# Editing a minibinder against a PKD domain-containing protein

The binder covers a largely hydrophobic patch of strands and loops, mostly near the C-terminus of its target, a PKD domain-containing protein from an unclassified Bacteroidota bacterium.

Target: MKKLFTKLTLLFIVLALSPAIQSQMILEYNLELSSGTTITLPLYGTVNVTVDWGDGNTEPYTTTGNKNHTYATGGTKAVSISGSLTQFGSGVAYNNADKLVRVTSFGNLGLTSL

Starting design, a helical minibinder of 67 residues: QSAKEQALMAFYIMLQMKMGMPFDEKKFMEKFGKDPKFSEEKMEKAMNDEKEYKKIFEEMAKIMKSQ

This is the structural model for those sequences.
């Protein structure tokens, strides 16, 4: 266990220092900023992503449009988007955008002009 | 993409989402990319510290509103 743990730790440290590990877009939401526990991701352009909602749910998306997710609990959620996405945002206001408090990783999804 | 550019793009998305205004990405990167108040060290710190993130966001938001 100690030898295997040390080997895995070194691997994770190398991966954590690598630009390739920063490939996901990571967003932090505070569900307490407005009523309800639903957030909306505005996925547009060319969409081929996997969204990890940070509550044990992971969903693939291949269509454009606003994607809603309702959490069972309040508080702060970290949402990650991996894969390919050319546009984040629809160009207009959308519901629940006020819950977004940080974009902690821009990632490398292939976003073009926003 | 450098670490500073990655952080600037993260703030660019955040500003667009929170302020509800389209920004010219090129002008944003030119304005903040060369401003010494938004150094690589400060931007990396902000990406890892919520208090510093809010400070940088609010400073950028003030600048964008004054345009």
């Amino acid at each position: 266990m100690k030898k295997l743990f040390t080997k895995l730790t070194l691997l994770f440290i190398v991966l954590a220092l690598s630009p390739a590990i920063q490939s996901q877009m990571i967003l932090e939401y505070n569900l307490e900023l407005s009523s309800g526990t639903t957030i909306t991701l505005p996925l547009y352009g060319t969409v081929n992503v996997t969204v990890d909602w940070g509550d044990g749910n992971t969903e693939p998306y291949t269509t454009t449009g606003n994607k809603n997710h309702t959490y069972a609990t309040g508080g702060t959620k970290a949402v990650s988007i991996s894969g390919s996405l050319t546009q984040f945002g629809s160009g207009v206001a959308y519901n629940n955008a006020d819950k977004l408090v940080r974009v902690t990783s821009f990632g490398n999804l292939g976003l073009t002009s926003l | 993409q450098s670490a500073k550019e990655q952080a600037l793009m993260a703030f660019y998305i955040m500003l667009q989402m929170k302020m509800g205004m389209p920004f010219d990405e090129k002008k944003f990167m030119e304005k903040f990319g060369k401003d010494p108040k938004f150094s690589e060290e400060k931007m990396e710190k902000a990406m890892n510290d919520e208090k510093e993130y809010k400070k940088i966001f609010e400073e950028m938001a003030k600048i964008m509103k004054s345009q």

All structures and outcomes here are computed predictions, untested by experiment. Each step is compared with the baseline, the best design so far. Edited residues belong to the binder, and the partners they contact belong to the target.

## Around the target's Phe106 and Arg102

Step 1. Gln6 packs against Phe106 and hydrogen-bonds to the Gly107 backbone, while Asp49 grazes Arg102. Is binding preserved, improved, or reduced following Q6E+D49E?

Prediction: Greatly reduced, with no reliable pose. Glutamate cannot donate a hydrogen bond as glutamine can, which may matter at position 6.

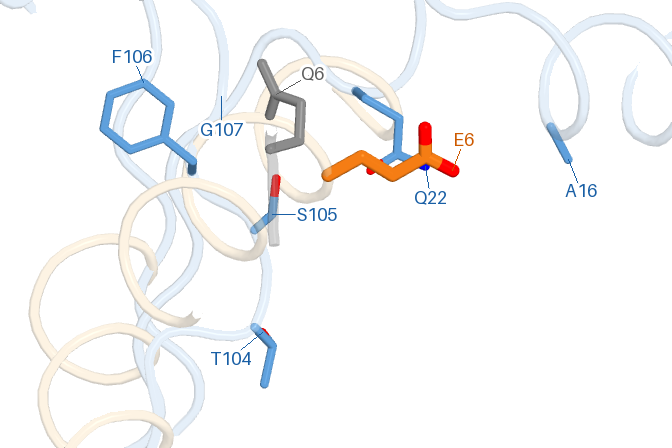
Q6E near the target's Phe106 and Gly107, overlaid on the baseline pose, with the old side chain gray, the new one orange and target residues blue. In every panel, a dashed line is a polar contact in that particular model; the text counts only contacts that most of the models share.

Step 2. Tyr12 rests on Leu114, and Glu50 on Arg102. Is Y12F+E50D deleterious to binding?

Prediction: Yes, severely, and the binder finds no convincing placement. Aspartate keeps the charge but may be too short to pack against the arginine.

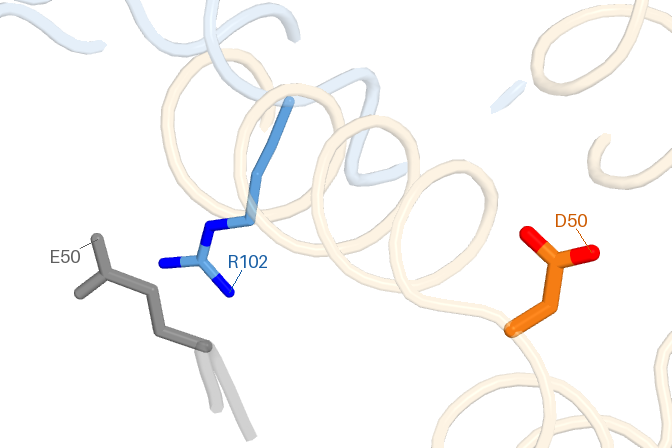
E50D beside the target's Arg102, overlaid on the baseline pose.

Step 3. Gln6 meets Phe106 and Gly107. Tyr53 lies against Arg102 and Val103, hydrogen-bonding to the latter's backbone. Would Q6R+Y53L hurt how this binder sticks?

Prediction: Yes, it should hurt badly, leaving the pose uncertain. Leucine cannot make tyrosine's hydrogen bond, and arginine may overfill glutamine's site.

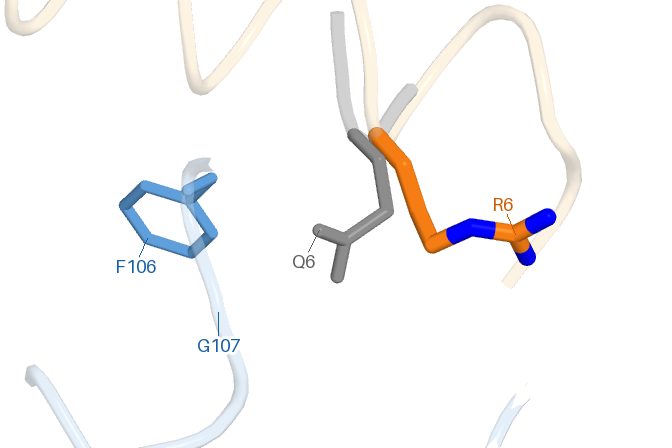
Q6R near the target's Phe106 and Gly107, overlaid on the baseline pose.

Step 4. Gln16 brushes Leu114, and Glu50 leans on Arg102. What does Q16D+E50D do to binding?

Prediction: It impairs binding heavily, and no dependable pose emerges. E50D again falls under suspicion, though aspartate at 16 could also weaken the first helix.

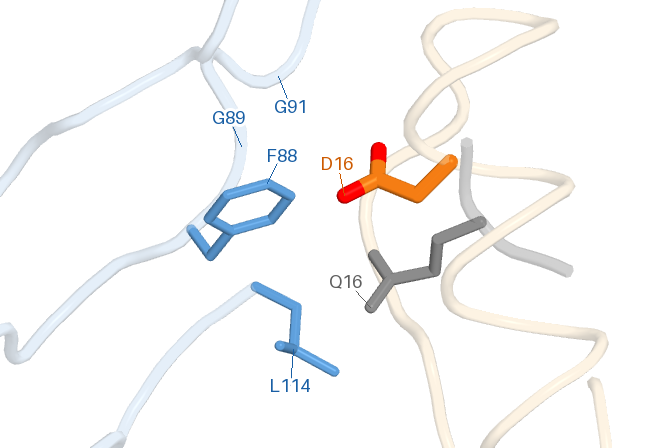
Q16D with the target's Phe88 and Leu114.

Step 5. Glu25 skims Ser113 and Leu114, while Met47 packs against Thr104. Does E25W+M47Q leave binding intact?

Prediction: No, it impairs it greatly. Trp25 reaches Leu114, Gln47 forms a backbone hydrogen bond with Arg102, and binder Lys18 bonds to Ala97. But the pose shifts, taking Gln6 off Phe106 and Gly107, and Glu50 off Arg102. The new contacts apparently cannot repay those losses.

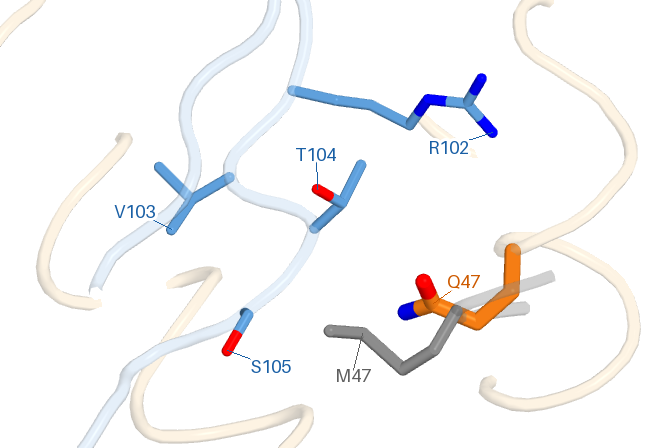
M47Q beside the target's Arg102 through Ser105.

Step 6. Met47 and Glu50 cover Thr104 and Arg102, respectively. Is binding preserved, improved, or reduced following M47Q+E50L?

Prediction: Sharply reduced, without a trustworthy pose. Polar glutamine may replace methionine's packing poorly, though losing the acid near Arg102 could contribute.

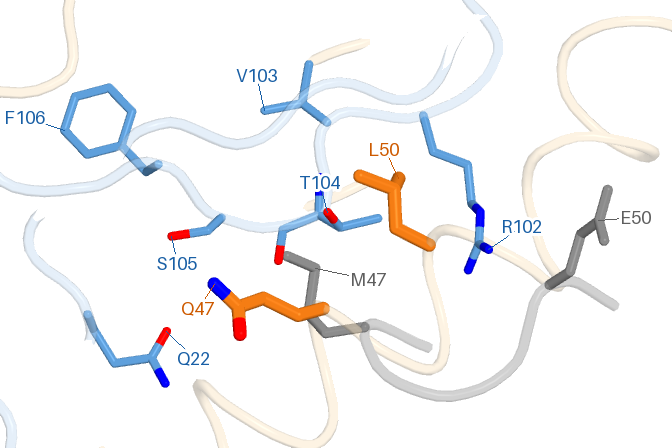
M47Q+E50L near the target's Arg102 and Thr104, overlaid on the baseline pose.

## The target's central strand and hydrophobic patch

Step 7. Tyr12 touches Leu114, and Tyr53 holds Arg102 and Val103. Is Y12F+Y53G deleterious to binding?

Prediction: Yes, strongly, and the placement becomes unreliable. Glycine removes both ring and hydroxyl at 53, and probably loosens its helix.

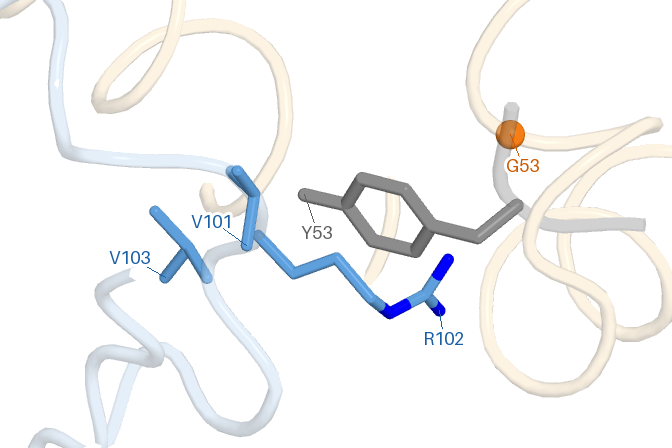
Y53G opposite the target's Val101, Arg102 and Val103.

Step 8. Met14 lies along Leu100 through Val103, and Tyr53 shares Arg102 and Val103. Would M14F+Y53M hurt how this binder sticks?

Prediction: Yes, it is expected to hurt a great deal, with no settled pose. A rigid ring may follow the strand less well than flexible methionine, while Met53 lacks a hydroxyl for the backbone bond.

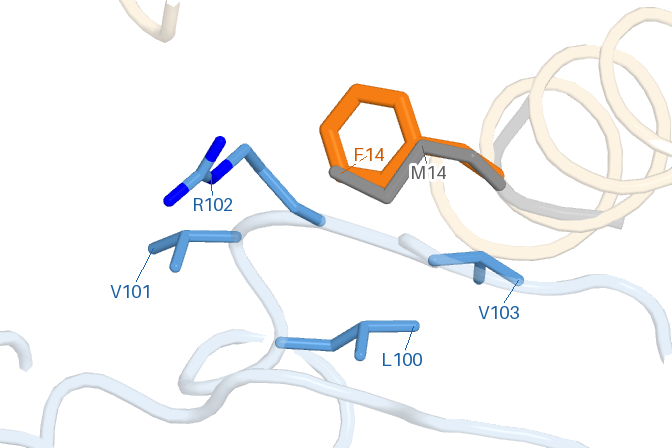
M14F along the target's Leu100 through Val103, overlaid on the baseline pose.

Step 9. Tyr12 contacts Leu114, and Ile13 nestles among Phe88, Val103, Phe106 and Leu114. What does Y12F+I13Y do to binding?

Prediction: It impairs binding markedly. Phe12 keeps Leu114, while Tyr13 trades Val103 for the target's Met25 and Leu111. Binder Gln6 loses its Phe106 packing, and Glu50 approaches the target's like-charged Glu28. The bulkier residue at 13 may distort the fit.

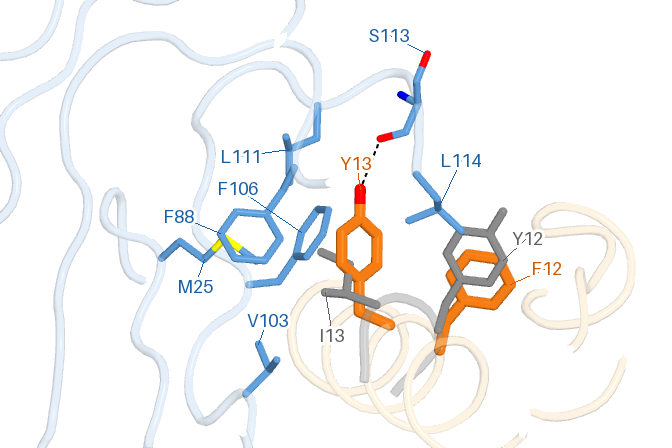
I13Y+Y12F among the target's Met25, Phe88, Phe106, Leu111 and Leu114.

## The flanks of the interface

Step 10. Glu50 packs against Arg102, whereas Ile56 has no lasting partner. Does E50P+I56V leave binding intact?

Prediction: Yes, essentially untouched, so the baseline stays. Pro50 still packs against Arg102, and Val56 makes no steady contact. Position 50 evidently can do without a charge, perhaps because proline suits the start of this helix.

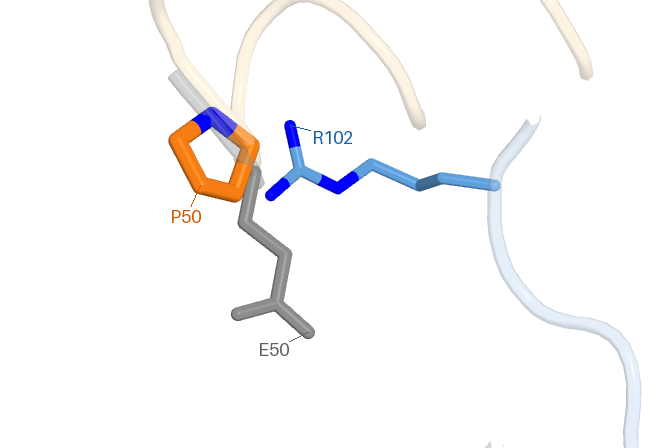
E50P beside the target's Arg102.

Step 11. Met9 sits on Phe106, and Glu25 lightly touches Ser113 and Leu114. Is binding preserved, improved, or reduced following M9F+E25Y?

Prediction: Much reduced. Phe9 moves to Asn108 and Leu111, and Tyr25 meets Thr112. Binder Ile13 also leaves Phe106, and Gln6 loses its Gly107 bond. The new rings seem to gain peripheral contacts at the expense of the Phe106 site.

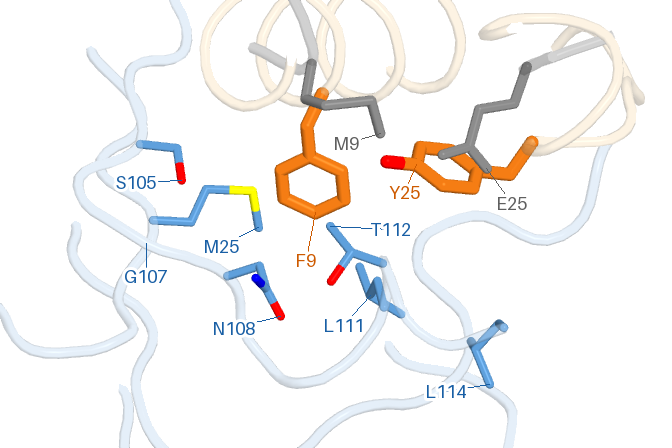
M9F+E25Y near the target's Asn108, Leu111 and Thr112.

## Along the binder's first helix and its neighbors

Step 12. Ile13 occupies the hydrophobic patch, while Lys18 hydrogen-bonds to the Asp98 and Leu100 backbones. Is I13A+K18L deleterious to binding?

Prediction: Yes, highly, with no credible pose. Alanine probably leaves a cavity, and leucine has no amine to offer backbone carbonyls.

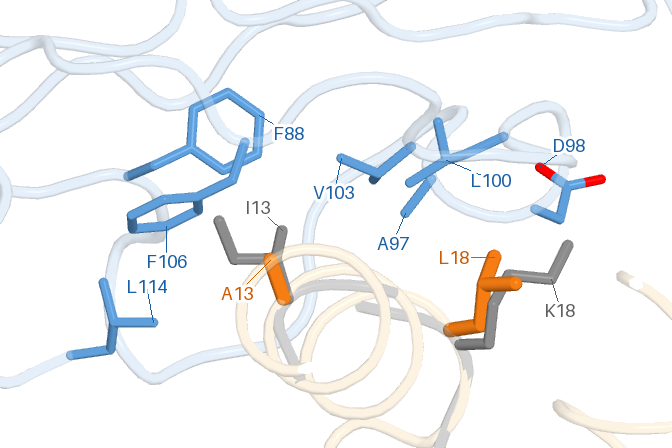
K18L+I13A near the target's Phe88, Asp98, Leu100 and Phe106, overlaid on the baseline pose.

Step 13. Ile13 shares Phe88 with Met17, which also touches Tyr94 and Leu100. Would I13W+M17V hurt how this binder sticks?

Prediction: Yes, it should hurt severely, leaving the placement in doubt. Tryptophan may crowd the patch, while valine lacks methionine's reach.

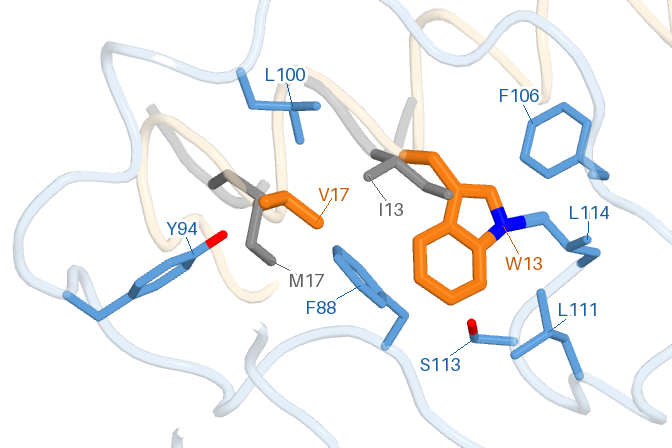
I13W+M17V near the target's Phe88, Tyr94, Leu100 and Phe106.

Step 14. Tyr12 lies on Leu114, and Tyr53 on Arg102 and Val103. What does Y12F+Y53V do to binding?

Prediction: It impairs binding drastically, and no firm pose appears. Valine is probably too short and nonpolar to replace Tyr53.

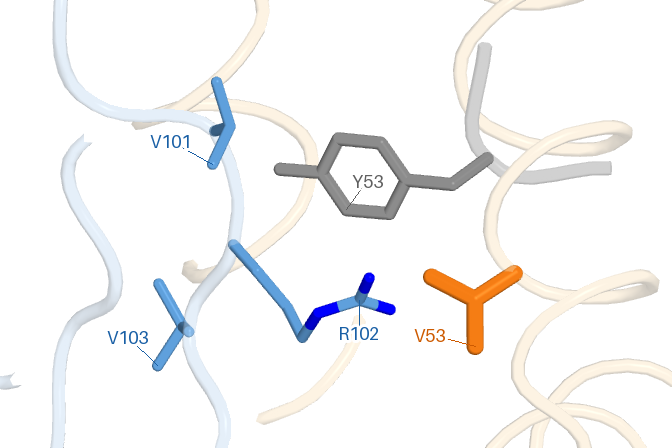
Y53V facing the target's Val101, Arg102 and Val103.

Step 15. Gln6 bonds to the Gly107 backbone and packs against Phe106, while Lys18 bonds to the Asp98 and Leu100 backbones. Does Q6N+K18Q leave binding intact?

Prediction: No, it weakens it greatly. Asn6 only grazes its partners, and Gln18 keeps just the Leu100 bond. Both remain polar but are shorter, suggesting that reach matters.

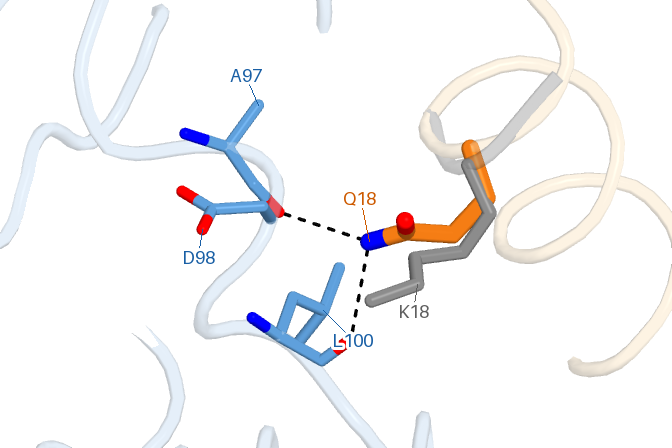
K18Q beside the target's Ala97, Asp98 and Leu100.

Step 16. Ala10 and Tyr53 both touch Val103, and the tyrosine also covers Arg102. Is binding preserved, improved, or reduced following A10H+Y53L?

Prediction: Reduced. The pose shifts, His10 has no stable partner, and Leu53 moves to Val101. Binder Met17 gains Val103, Phe106 and a backbone bond with Tyr94, but Gln6 and Met9 lose their hold. Histidine may not fit alanine's space, and leucine forfeits the Val103 bond.

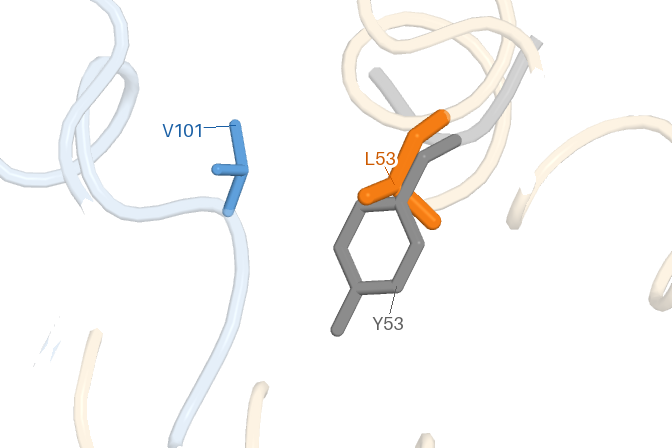
Y53L by the target's Val101, with the earlier binder overlaid on the new pose.

## Helix starts and the faces toward Arg102 and Leu114

Step 17. Ala3 has no steady partner, and Glu50 rests against Arg102. Is A3P+E50P deleterious to binding?

Prediction: No, it is advantageous, and this design becomes the baseline. Pro3 has no steady contact either, while Pro50 keeps Arg102. Binder Gln16 and Lys18 gain bonds to the Phe88 and Ala97 backbones, respectively, and Met17 reaches the target's Pro42. The prolines may steady their helix starts. Step 10 hints that A3P matters, but I56V clouds that comparison.

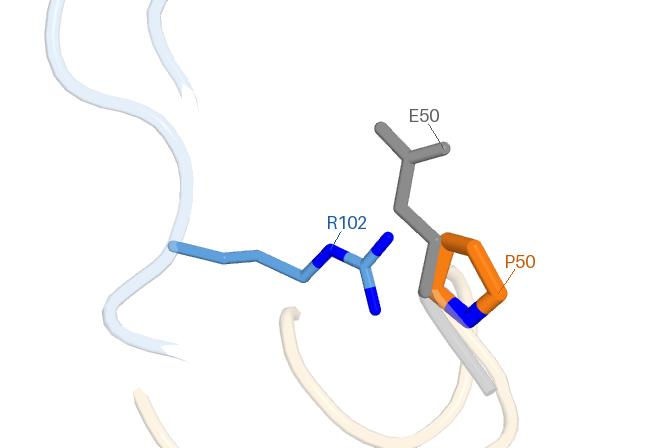
E50P next to the target's Arg102.

Step 18. In this baseline, Met9 touches Phe106 and Leu114, and Met14 spans Leu100 through Val103. Would M9Q+M14H hurt how this binder sticks?

Prediction: Yes, it is expected to hurt badly. Gln9 keeps only Phe106, and His14 bonds to the Leu100 backbone but loses Arg102. Binder Ile13 leaves Val103, and the recently gained Phe88 and Ala97 bonds disappear. Polar side chains probably suit this greasy surface poorly.

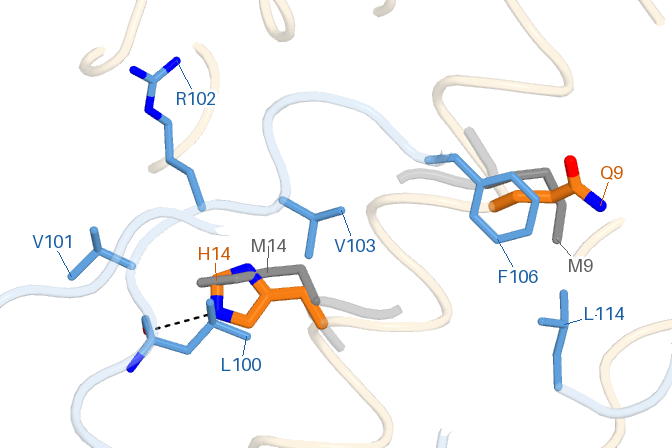
M14H+M9Q against the target's Leu100 through Val103, Phe106 and Leu114.

Step 19. Tyr12 now just brushes Ser113, and Lys54 has no regular partner. What does Y12F+K54D do to binding?

Prediction: It enhances binding, and both edits are kept. Phe12 packs against Leu114, and Asp54 forms a salt bridge with Arg102. These gains plausibly outweigh binder Ile13 leaving Phe88 and Val103, and Gln16 losing its Phe88 bond. Neither edit is isolated, but the earlier setbacks involving Y12F may owe more to its companion edits.

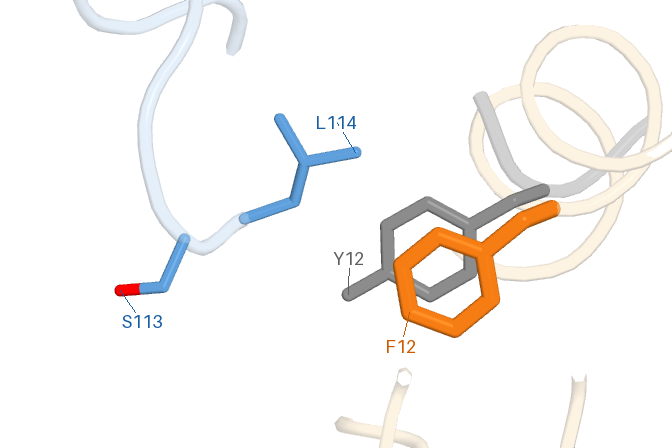
Y12F beside the target's Ser113 and Leu114.

## What this target wants

The best design carries A3P+Y12F+E50P+K54D. Its modelled interface is confident, and it is predicted to be far better than the start.

Final design: QSPKEQALMAFFIMLQMKMGMPFDEKKFMEKFGKDPKFSEEKMEKAMNDPKEYDKIFEEMAKIMKSQ

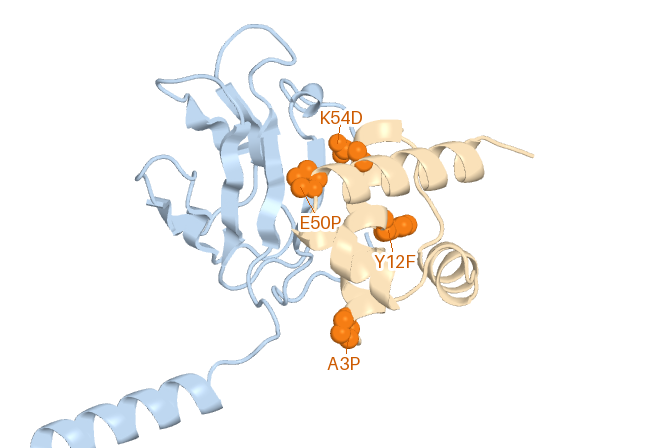
The final complex, with the target pale blue, the binder pale orange and side chains that differ from the start as orange spheres.

The predictions favor a hydrophobic face on the binder's first helix: flexible Met9, Met14 and Met17, small Ala10, medium-sized Ile13 and aromatic Phe12. Together these cover the target's Phe88, Tyr94, Leu100 through Val103, Phe106 and Leu114. At either end, the long polar side chains of Gln6 and Lys18 reach the target's backbone.

Along the target's strand, they favor Met47 on Thr104, the ring and hydroxyl of Tyr53 at Arg102 and Val103, and an acid at 54 for Arg102. Proline suits the helix starts at 3 and 50.

Edits come in pairs, so individual blame is uncertain. Still, the predictions argue against replacing Tyr53, resizing Ile13, shortening Gln6 or Lys18, swapping the interface methionines for polar or aromatic residues, and adding rings at binder position 25 at the cost of the hold around Phe106.